The patch this binder covers is a greasy strand edge with charge around it. The target is a CotY/CotZ family spore coat protein from Bacillaceae, possibly just one domain of it; such proteins help build the protective coat around bacterial spores. Nothing here was tested at the bench: the structures and the binding outcomes alike are a model's predictions.

Target sequence: MITKDCMNLTNCICKSVIKIDRLQNKTDCTCEKTIVPIILYSKDFTPLKAFGNVGDVEDDCFGCFETSIFKIEYICKTTCCGKLSLLRPIDEHGSIAKTICETFRLEETDFCIDVNFHCFCALQRLSMALVNRPLGGIIPK

Starting binder, 88 residues: HEEEELTEEQEEILELIEDLIEEAEEKGLNLDVYPVSNNSAFSADIYQFNITASGTSDEEEAEEKIRDFLKKAAKKGIRVAVVFELEN

The two are predicted to dock like this:
Amino acid sequence: MITKDCMNLTNCICKSVIKIDRLQNKTDCTCEKTIVPIILYSKDFTPLKAFGNVGDVEDDCFGCFETSIFKIEYICKTTCCGKLSLLRPIDEHGSIAKTICETFRLEETDFCIDVNFHCFCALQRLSMALVNRPLGGIIPK
Amino acid sequence: HEEEELTEEQEEILELIEDLIEEAEEKGLNLDVYPVSNNSAFSADIYQFNITASGTSDEEEAEEKIRDFLKKAAKKGIRVAVVFELEN
């Protein structure tokens, strides 16, 4: 009997987002912050892409950054609309990573976007270990 | 008539948006720009624009124009997020 499973494939994303939001807010270890990085794919399997800028006036901070990796900040269950914060991808050298394969660390930012989660057909979870991963590279002995 | 007072920041970002659209059109890109309200209590005032590109140019050129816009906004101290989609 499969009358309630995947009633709409687009609705599966809303349910996944709700589950991830609950996981992030769970207090199993009250001393640890849980951040589940996600990638959201539109109907043609193109990742949601967002840009943030840097407001810092330093010369190397007059740029912008691009990301397809987000943290769920909020979802309204009845509308399936919500808010994502942008996670900044950083390579092992401390520069902005250009690809997910080059991403060594995901940094939290205060940049947020409002989204309608009905617009996506797939969601990919990434490793929580990437979030605020220390840059101290391991030099093997 | 009734005057709606725009802040200096709002005037500046609107001017940058107009420039973005004009510069894109010179390259054959049609950019549809949709401002989105951002009511996050945790964010400083961050403007959000959803931008859809169509036309004969490839995605890379639209992204280059968006990056230029974002850099200009950053130099003016204006914080902006863009959600970008290429219309098929």

On the target, K49, F51 and N53 line the strand edge, with F62, C64 and E66 on a neighboring strand and D110, F111 and I113 further along. The binder lays its third strand (V80, V82, F84) against that edge, backbone to backbone. Its third helix adds I66, R67, L70 and A74 over F51, N53 and C64. Charged pairs sit around them: binder E59 and E63 with target K49, R67 with E66, and R79 with D110.

Each mutant below is compared with the template, meaning the best design so far.

## Positions 38, 48 and 67

Give a verdict on N38→K/Q48→Y/R67→K: tighter, looser, or same binding? Much looser, by prediction, so the template stays. In the template, Q48's side chain hydrogen-bonds to the backbone of target D114 and rests on I113. Y48 keeps only I113, perhaps because its ring is bulkier and lacks glutamine's amide. K67 still pairs with E66, while K38 finds no steady partner. Elsewhere, E59 loses its salt bridge with K49, and F84 its backbone pairing there.

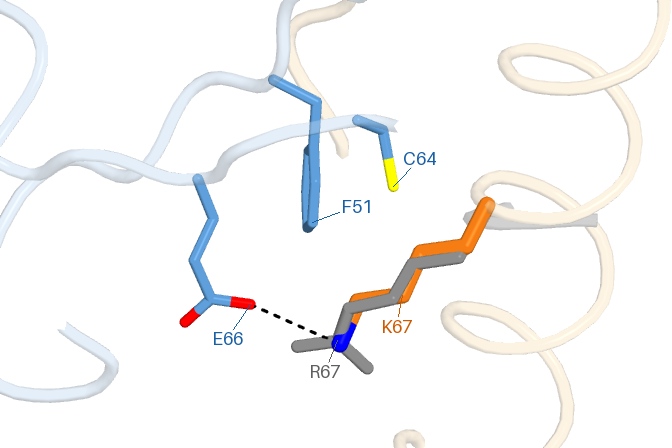
R67→K beside target residues F51, C64 and E66, with the old side chain in gray, the new one in orange and the target in blue. These views use one predicted model apiece and draw its polar contacts as dashes; the text counts only contacts that most of the models share.

## Positions 67, 74 and 80

Could I trouble you to assess whether R67→W/A74→L/V80→A turns this binder into a better or a worse binder? A worse binder, the model predicts, and the template is kept. R67 pairs with target E66 and lies on F51 and C64. W67 keeps the two packing contacts and adds F65, but a neutral ring cannot replace the salt bridge, which may be part of the cost. L74 still touches N53, and A80 keeps its backbone bonds to N53.

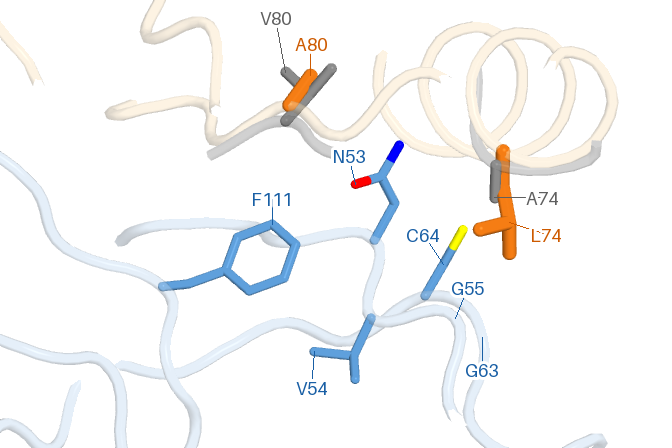
A74→L/V80→A near target residues N53, G63, C64 and F111.

## Positions 37, 66, 78 and 80

Is S37→R/I66→F/I78→T/V80→T likely to make the binder stickier toward the target? No, likely much less sticky; the template is unchanged. Before the change, I66 rests on target F51, while the backbones of I78 and V80 bond to N53. The model cannot place this mutant reliably, so there are no new contacts to compare. One possible factor is that threonine brings polarity to two positions that held greasy side chains.

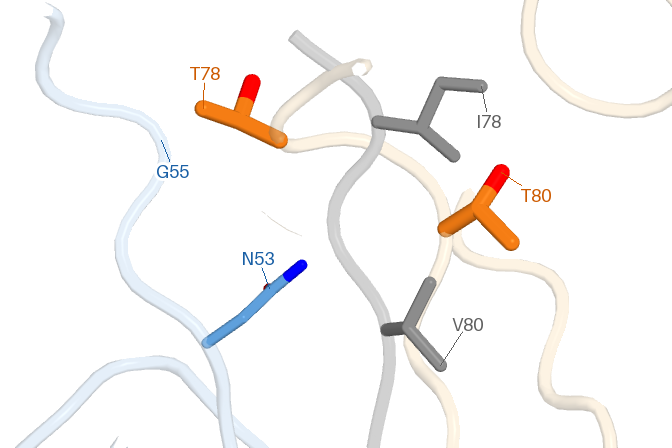
V80→T/I78→T laid onto the earlier design's pose, near target residues N53 and G55.

## Positions 66, 79 and 82

Give a verdict on I66→L/R79→N/V82→T: tighter, looser, or same binding? Much looser, according to the prediction, and the template holds. R79 forms a salt bridge with target D110 and lies on F111; V82 pairs with F51 through its backbone and also packs against it. The mutant's position is too uncertain to read. Still, asparagine is neutral and cannot rebuild the charged pair with D110, a likely contributor.

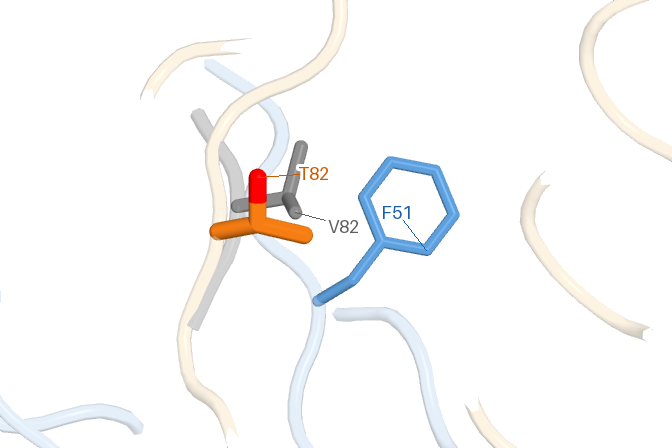
V82→T beside target residue F51.

## Positions 70, 81, 84 and 88

Could I trouble you to assess whether L70→Y/A81→L/F84→W/N88→D turns this binder into a better or a worse binder? A much worse one, as modelled, so the template stays in place. L70 nestles among target F51, N53 and C64, F84 covers F51, and N88 hydrogen-bonds to D44. The model offers no trustworthy pose for the mutant. One plausible problem is D88, which would bring a negative charge up to the negative D44.

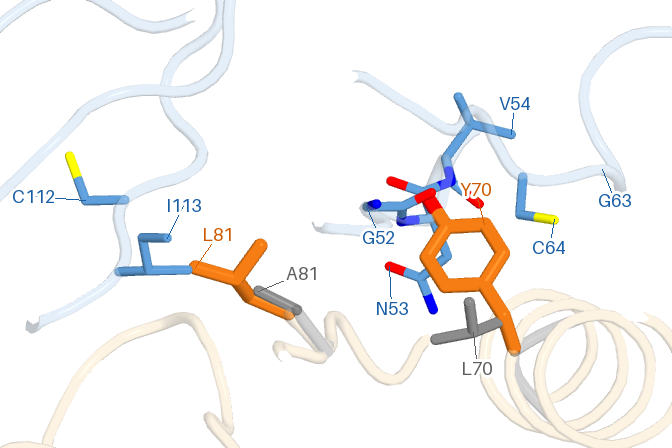
L70→Y/A81→L laid onto the earlier design's pose, near target residues N53, C64, C112 and I113.

## Positions 73, 79 and 80

Is A73→L/R79→K/V80→M likely to make the binder stickier toward the target? No, likely less sticky, and the template remains. K79 keeps both the salt bridge with target D110 and the contact with F111, and L73 sits as lightly near N53 as alanine did. The visible loss is at M80, which gives up the backbone-to-backbone pairing with N53 but keeps its backbone's other bond to that residue. Methionine's longer side chain may disturb the strand there.

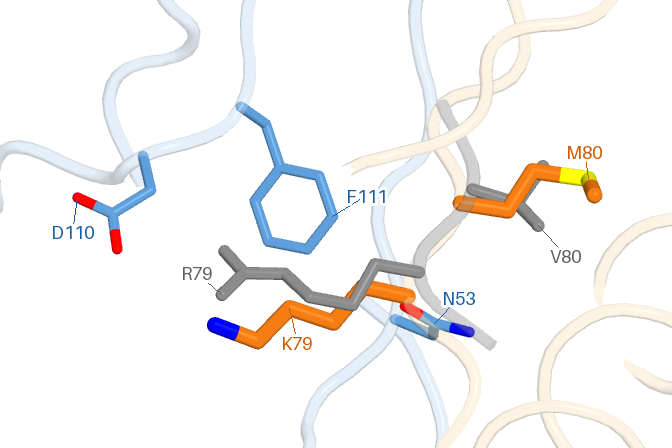
V80→M/R79→K near target residues N53, D110 and F111.

## Positions 40, 48 and 84

Give a verdict on S40→G/Q48→K/F84→Y: tighter, looser, or same binding? Much looser, the model predicts; the template carries on. Y84 keeps F84's backbone pairing with target K49 and its packing on F51. G40 has no side chain to rest on K83, as serine did. K48 gains a salt bridge with D114 but sits close to K83, and repulsion between those two positive charges may outweigh the gain.

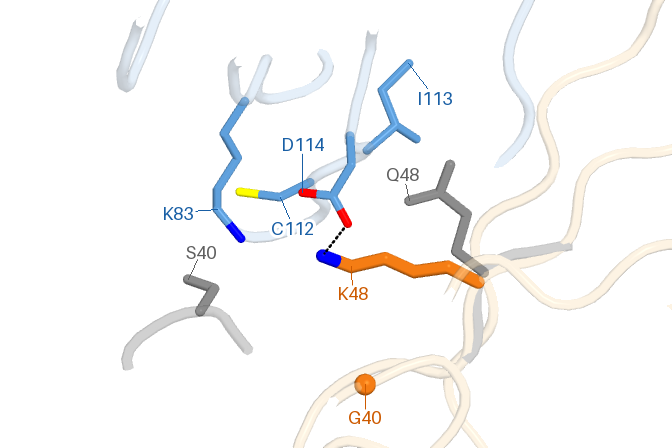
Q48→K/S40→G near target residues K83, C112, I113 and D114.

## Positions 67, 75 and 81

Could I trouble you to assess whether R67→Y/K75→A/A81→M turns this binder into a better or a worse binder? A much worse binder, by prediction, leaving the template as it was. M81 gains packing on target L86, F111, C112 and I113. Against that, Y67 loses the salt bridge with E66, A75 hardly reaches F62, and Q48 drops its contacts with I113 and D114. The lost charge at 67 is a likely part of the cost, since tyrosine is neutral.

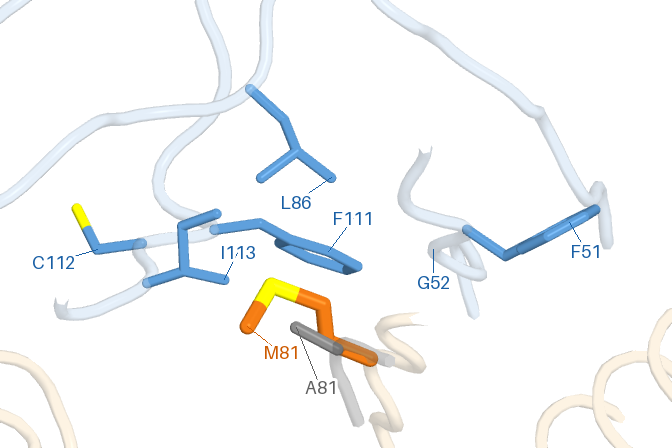
A81→M near target residues F51, L86, F111, C112 and I113.

## Positions 70, 71 and 78

Is L70→K/K71→Y/I78→M likely to make the binder stickier toward the target? No, likely far less sticky, and the template stands. L70 fills a greasy spot by target F51 and C64, K71 lies on G63, and I78's backbone bonds to N53. No dependable pose comes back for the mutant. A charged lysine in place of L70 probably suits those greasy neighbors poorly.

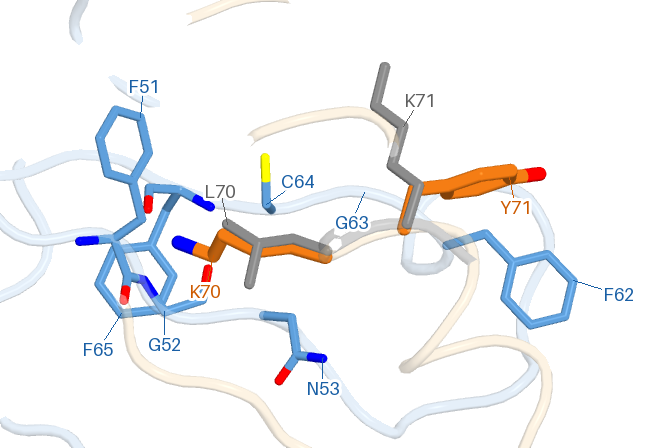
L70→K/K71→Y laid onto the earlier design's pose, near target residues F51, N53, G63 and C64.

## Positions 9, 37, 40 and 43

Give a verdict on E9→Q/S37→E/S40→D/S43→N: tighter, looser, or same binding? About the same, as predicted, so the template is not replaced. Position 9 never meets the target, and 37 and 43 only graze it before and after. D40 loosens S40's contact with target K83, and R67 lets go of F51. These side chains mostly sit at the margin, which may be why so little changes.

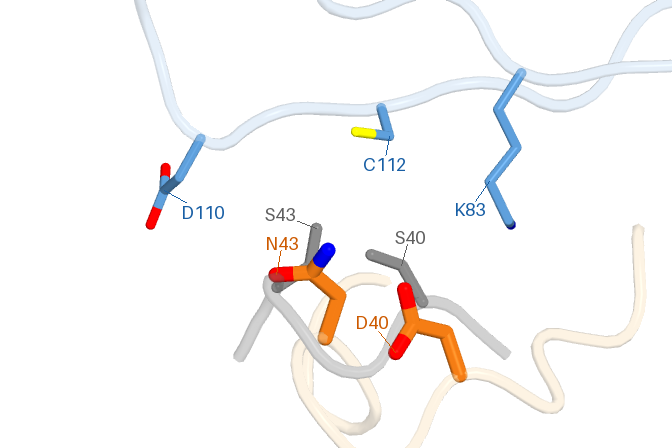
S43→N/S40→D near target residues K83, D110 and C112.

## Positions 25, 43, 63 and 81

Could I trouble you to assess whether E25→K/S43→N/E63→K/A81→Q turns this binder into a better or a worse binder? A better binder, the model predicts, and this mutant becomes the new template. E63 pairs with target K49 but sits uncomfortably near E66, another negative charge. K63 pairs with E66 instead and still packs on K49 and F51, so relief of that repulsion may help. Q81 lies on F111, and its side chain hydrogen-bonds to the backbone of C112. There are costs: Q48 loses its contacts with I113 and D114, and R67 its packing on F51. K25 and N43 have no steady contact. The changes came together, so the credit can't be divided.

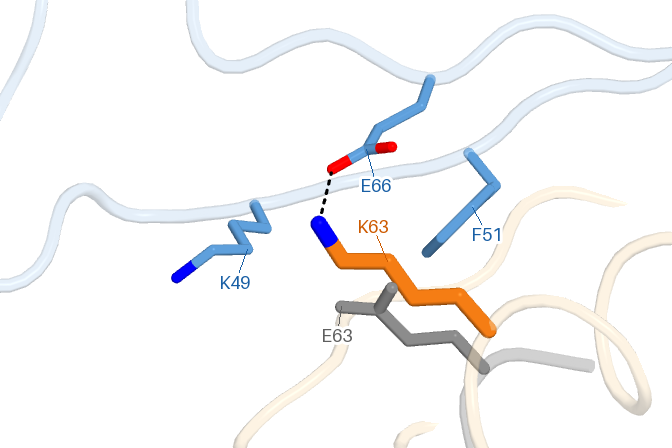
E63→K beside target residues K49, F51 and E66.

## Positions 44, 46, 67 and 74

Is A44→W/I46→M/R67→K/A74→T likely to make the binder stickier toward the target? No, likely much less sticky; the new template stays. K67 keeps the salt bridge with target E66, and W44 touches nothing on the target. M46 holds F111 but leaves D110. T74 gains hydrogen bonds to N53 and the backbone of G63, yet gives up A74's packing on N53 and F62; a more polar side chain may suit that greasy contact less well. L70's backbone bond to N53 and K75's contact with F62 also disappear.

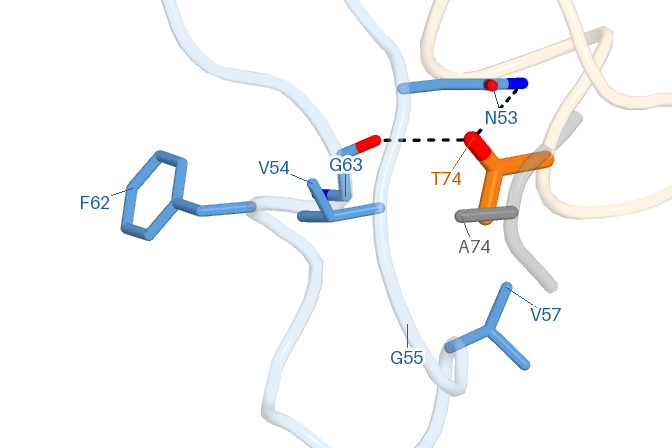
A74→T near target residues N53, V57, F62 and G63.

## Positions 38, 59, 80 and 84

Give a verdict on N38→W/E59→W/V80→F/F84→R: tighter, looser, or same binding? Much looser, by the model's estimate, and the template is retained. E59 forms a salt bridge with target K49, while V80 and F84 pair with N53 and K49 along the backbone. The mutant's pose is too doubtful to compare. Tryptophan at 59 has no charge to offer K49, which probably hurts.

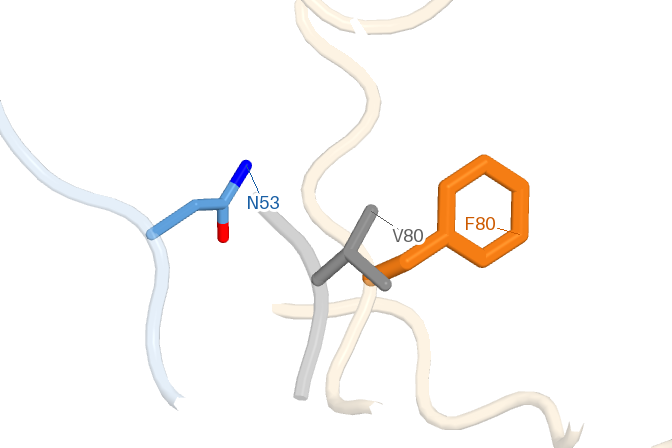
V80→F beside target residue N53.

## Positions 66, 82 and 83

Could I trouble you to assess whether I66→L/V82→F/V83→P turns this binder into a better or a worse binder? A much worse binder, as computed, so the template is untouched. I66 and V82 both pack on target F51, V82 also pairs with it through the backbone, and V83 covers I113. The model cannot settle on a pose for the mutant. Proline's rigid ring tends to suit strands badly, so P83 may upset the pairing edge.

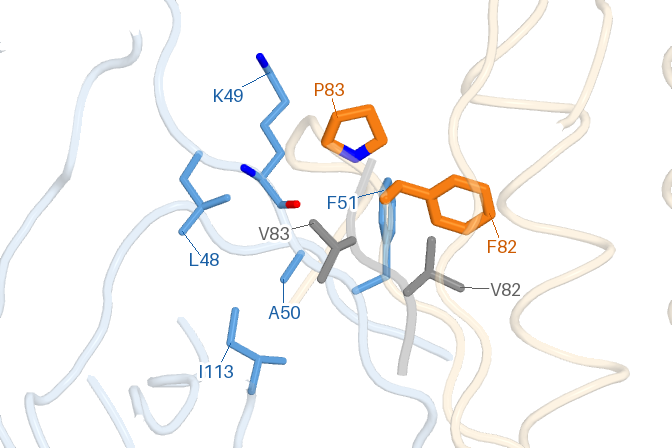
V83→P/V82→F laid onto the earlier design's pose, near target residues K49, F51 and I113.

## Positions 42, 45 and 65

Is F42→Y/D45→G/K65→L likely to make the binder stickier toward the target? Yes, likely stickier, and this mutant takes over as the template. None of the three positions touches the target, before or after. The contacts therefore don't explain the gain, and nothing shows which change matters.

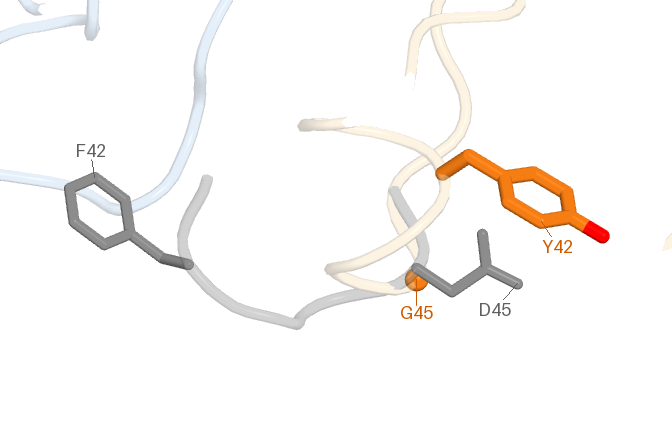
F42→Y/D45→G, with the old binder laid onto the new pose and no target residue close enough to draw.

## Positions 46, 48, 66 and 79

Give a verdict on I46→V/Q48→Y/I66→Q/R79→H: tighter, looser, or same binding? Much looser, the prediction says; the template remains. I46 packs on target D110 and F111, I66 on F51, and R79 pairs with D110, while Q48 by now has only slight contact. The mutant has no reliable pose. Histidine is shorter than arginine and usually carries little charge, so it is probably a weaker partner for D110.

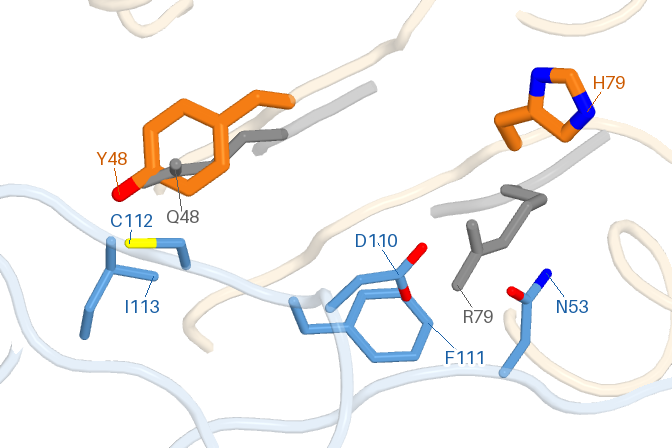
R79→H/Q48→Y laid onto the earlier design's pose, near target residues D110, F111 and I113.

## Positions 38, 71 and 75

Could I trouble you to assess whether N38→R/K71→Y/K75→F turns this binder into a better or a worse binder? A much worse one, the model expects, and the template is kept. N38 packs on target D114, K71 on G63 and C64, and K75 on F62. In the mutant the binder shifts, all three positions lose the target, and A74 loses F62. Two bulky rings in place of flexible lysines may not fit here.

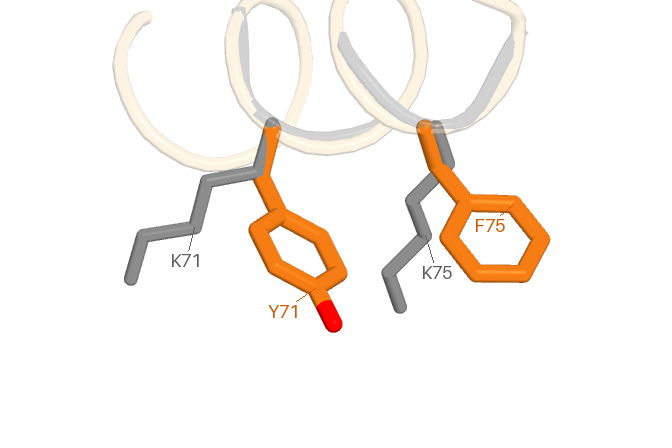
K71→Y/K75→F, with the old binder laid onto the new pose and no target residue close enough to draw.

## Positions 71, 79 and 84

Is K71→I/R79→L/F84→S likely to make the binder stickier toward the target? No, likely much less sticky, so the template stays. K71 lies on target G63 and C64, R79 pairs with D110, and F84 packs on K49 and F51 while pairing with K49 through its backbone. The mutant can't be positioned with confidence. Leucine has no charge for D110, a probable part of the loss.

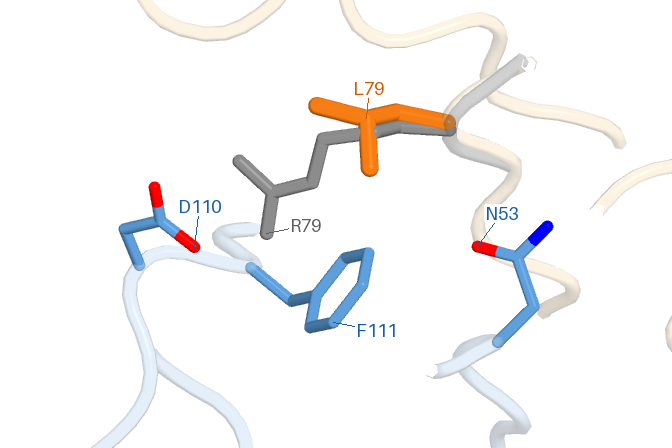
R79→L laid onto the earlier design's pose, near target residues N53, D110 and F111.

## The best design

The template that includes F42→Y/D45→G/K65→L is the overall best, predicted to bind better than the start. It also carries E25→K/S43→N/E63→K/A81→Q.

Final binder: HEEEELTEEQEEILELIEDLIEEAKEKGLNLDVYPVSNNSAYNAGIYQFNITASGTSDEEEAKELIRDFLKKAAKKGIRVQVVFELEN

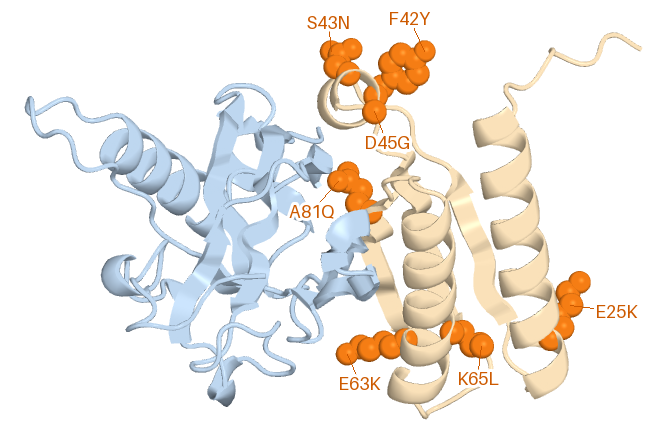
The whole final complex, with the target in pale blue, the binder in pale orange and the side chains that differ from the start as orange spheres.

## What this target wants from a binder

The predictions favor a strand laid along target K49, F51 and N53, with V80, V82 and F84 in place. Every mutant altering one of these three ranked lower, though always with other changes aboard, and Y84 kept its contacts even so.

Over F51, N53 and C64, they favor greasy side chains at I66 and L70 and a small one at A74. K71 and K75, which lie along G63, C64 and F62, are best left as lysines; the aromatic and smaller greasy replacements tried there all came in losing sets.

Charge should be matched. The models favor a negative E59 facing K49, and positive K63 and R67 facing E66. R79 should stay positive for D110. Lysine at 67 or 79 preserved the salt bridge, but those mutants still ranked lower, so charge alone may not be enough.

Near F111 and C112, Q81 belongs to an improved set, while leucine and methionine there appeared only in losing ones. What to avoid is a positive charge near K83, a negative one near D44, and proline in the pairing strand. These cautions rest on mixed sets, so they are leanings rather than rules. Finally, positions that never touch the target deserve attention too: one predicted gain came entirely from them, for reasons the contacts don't show.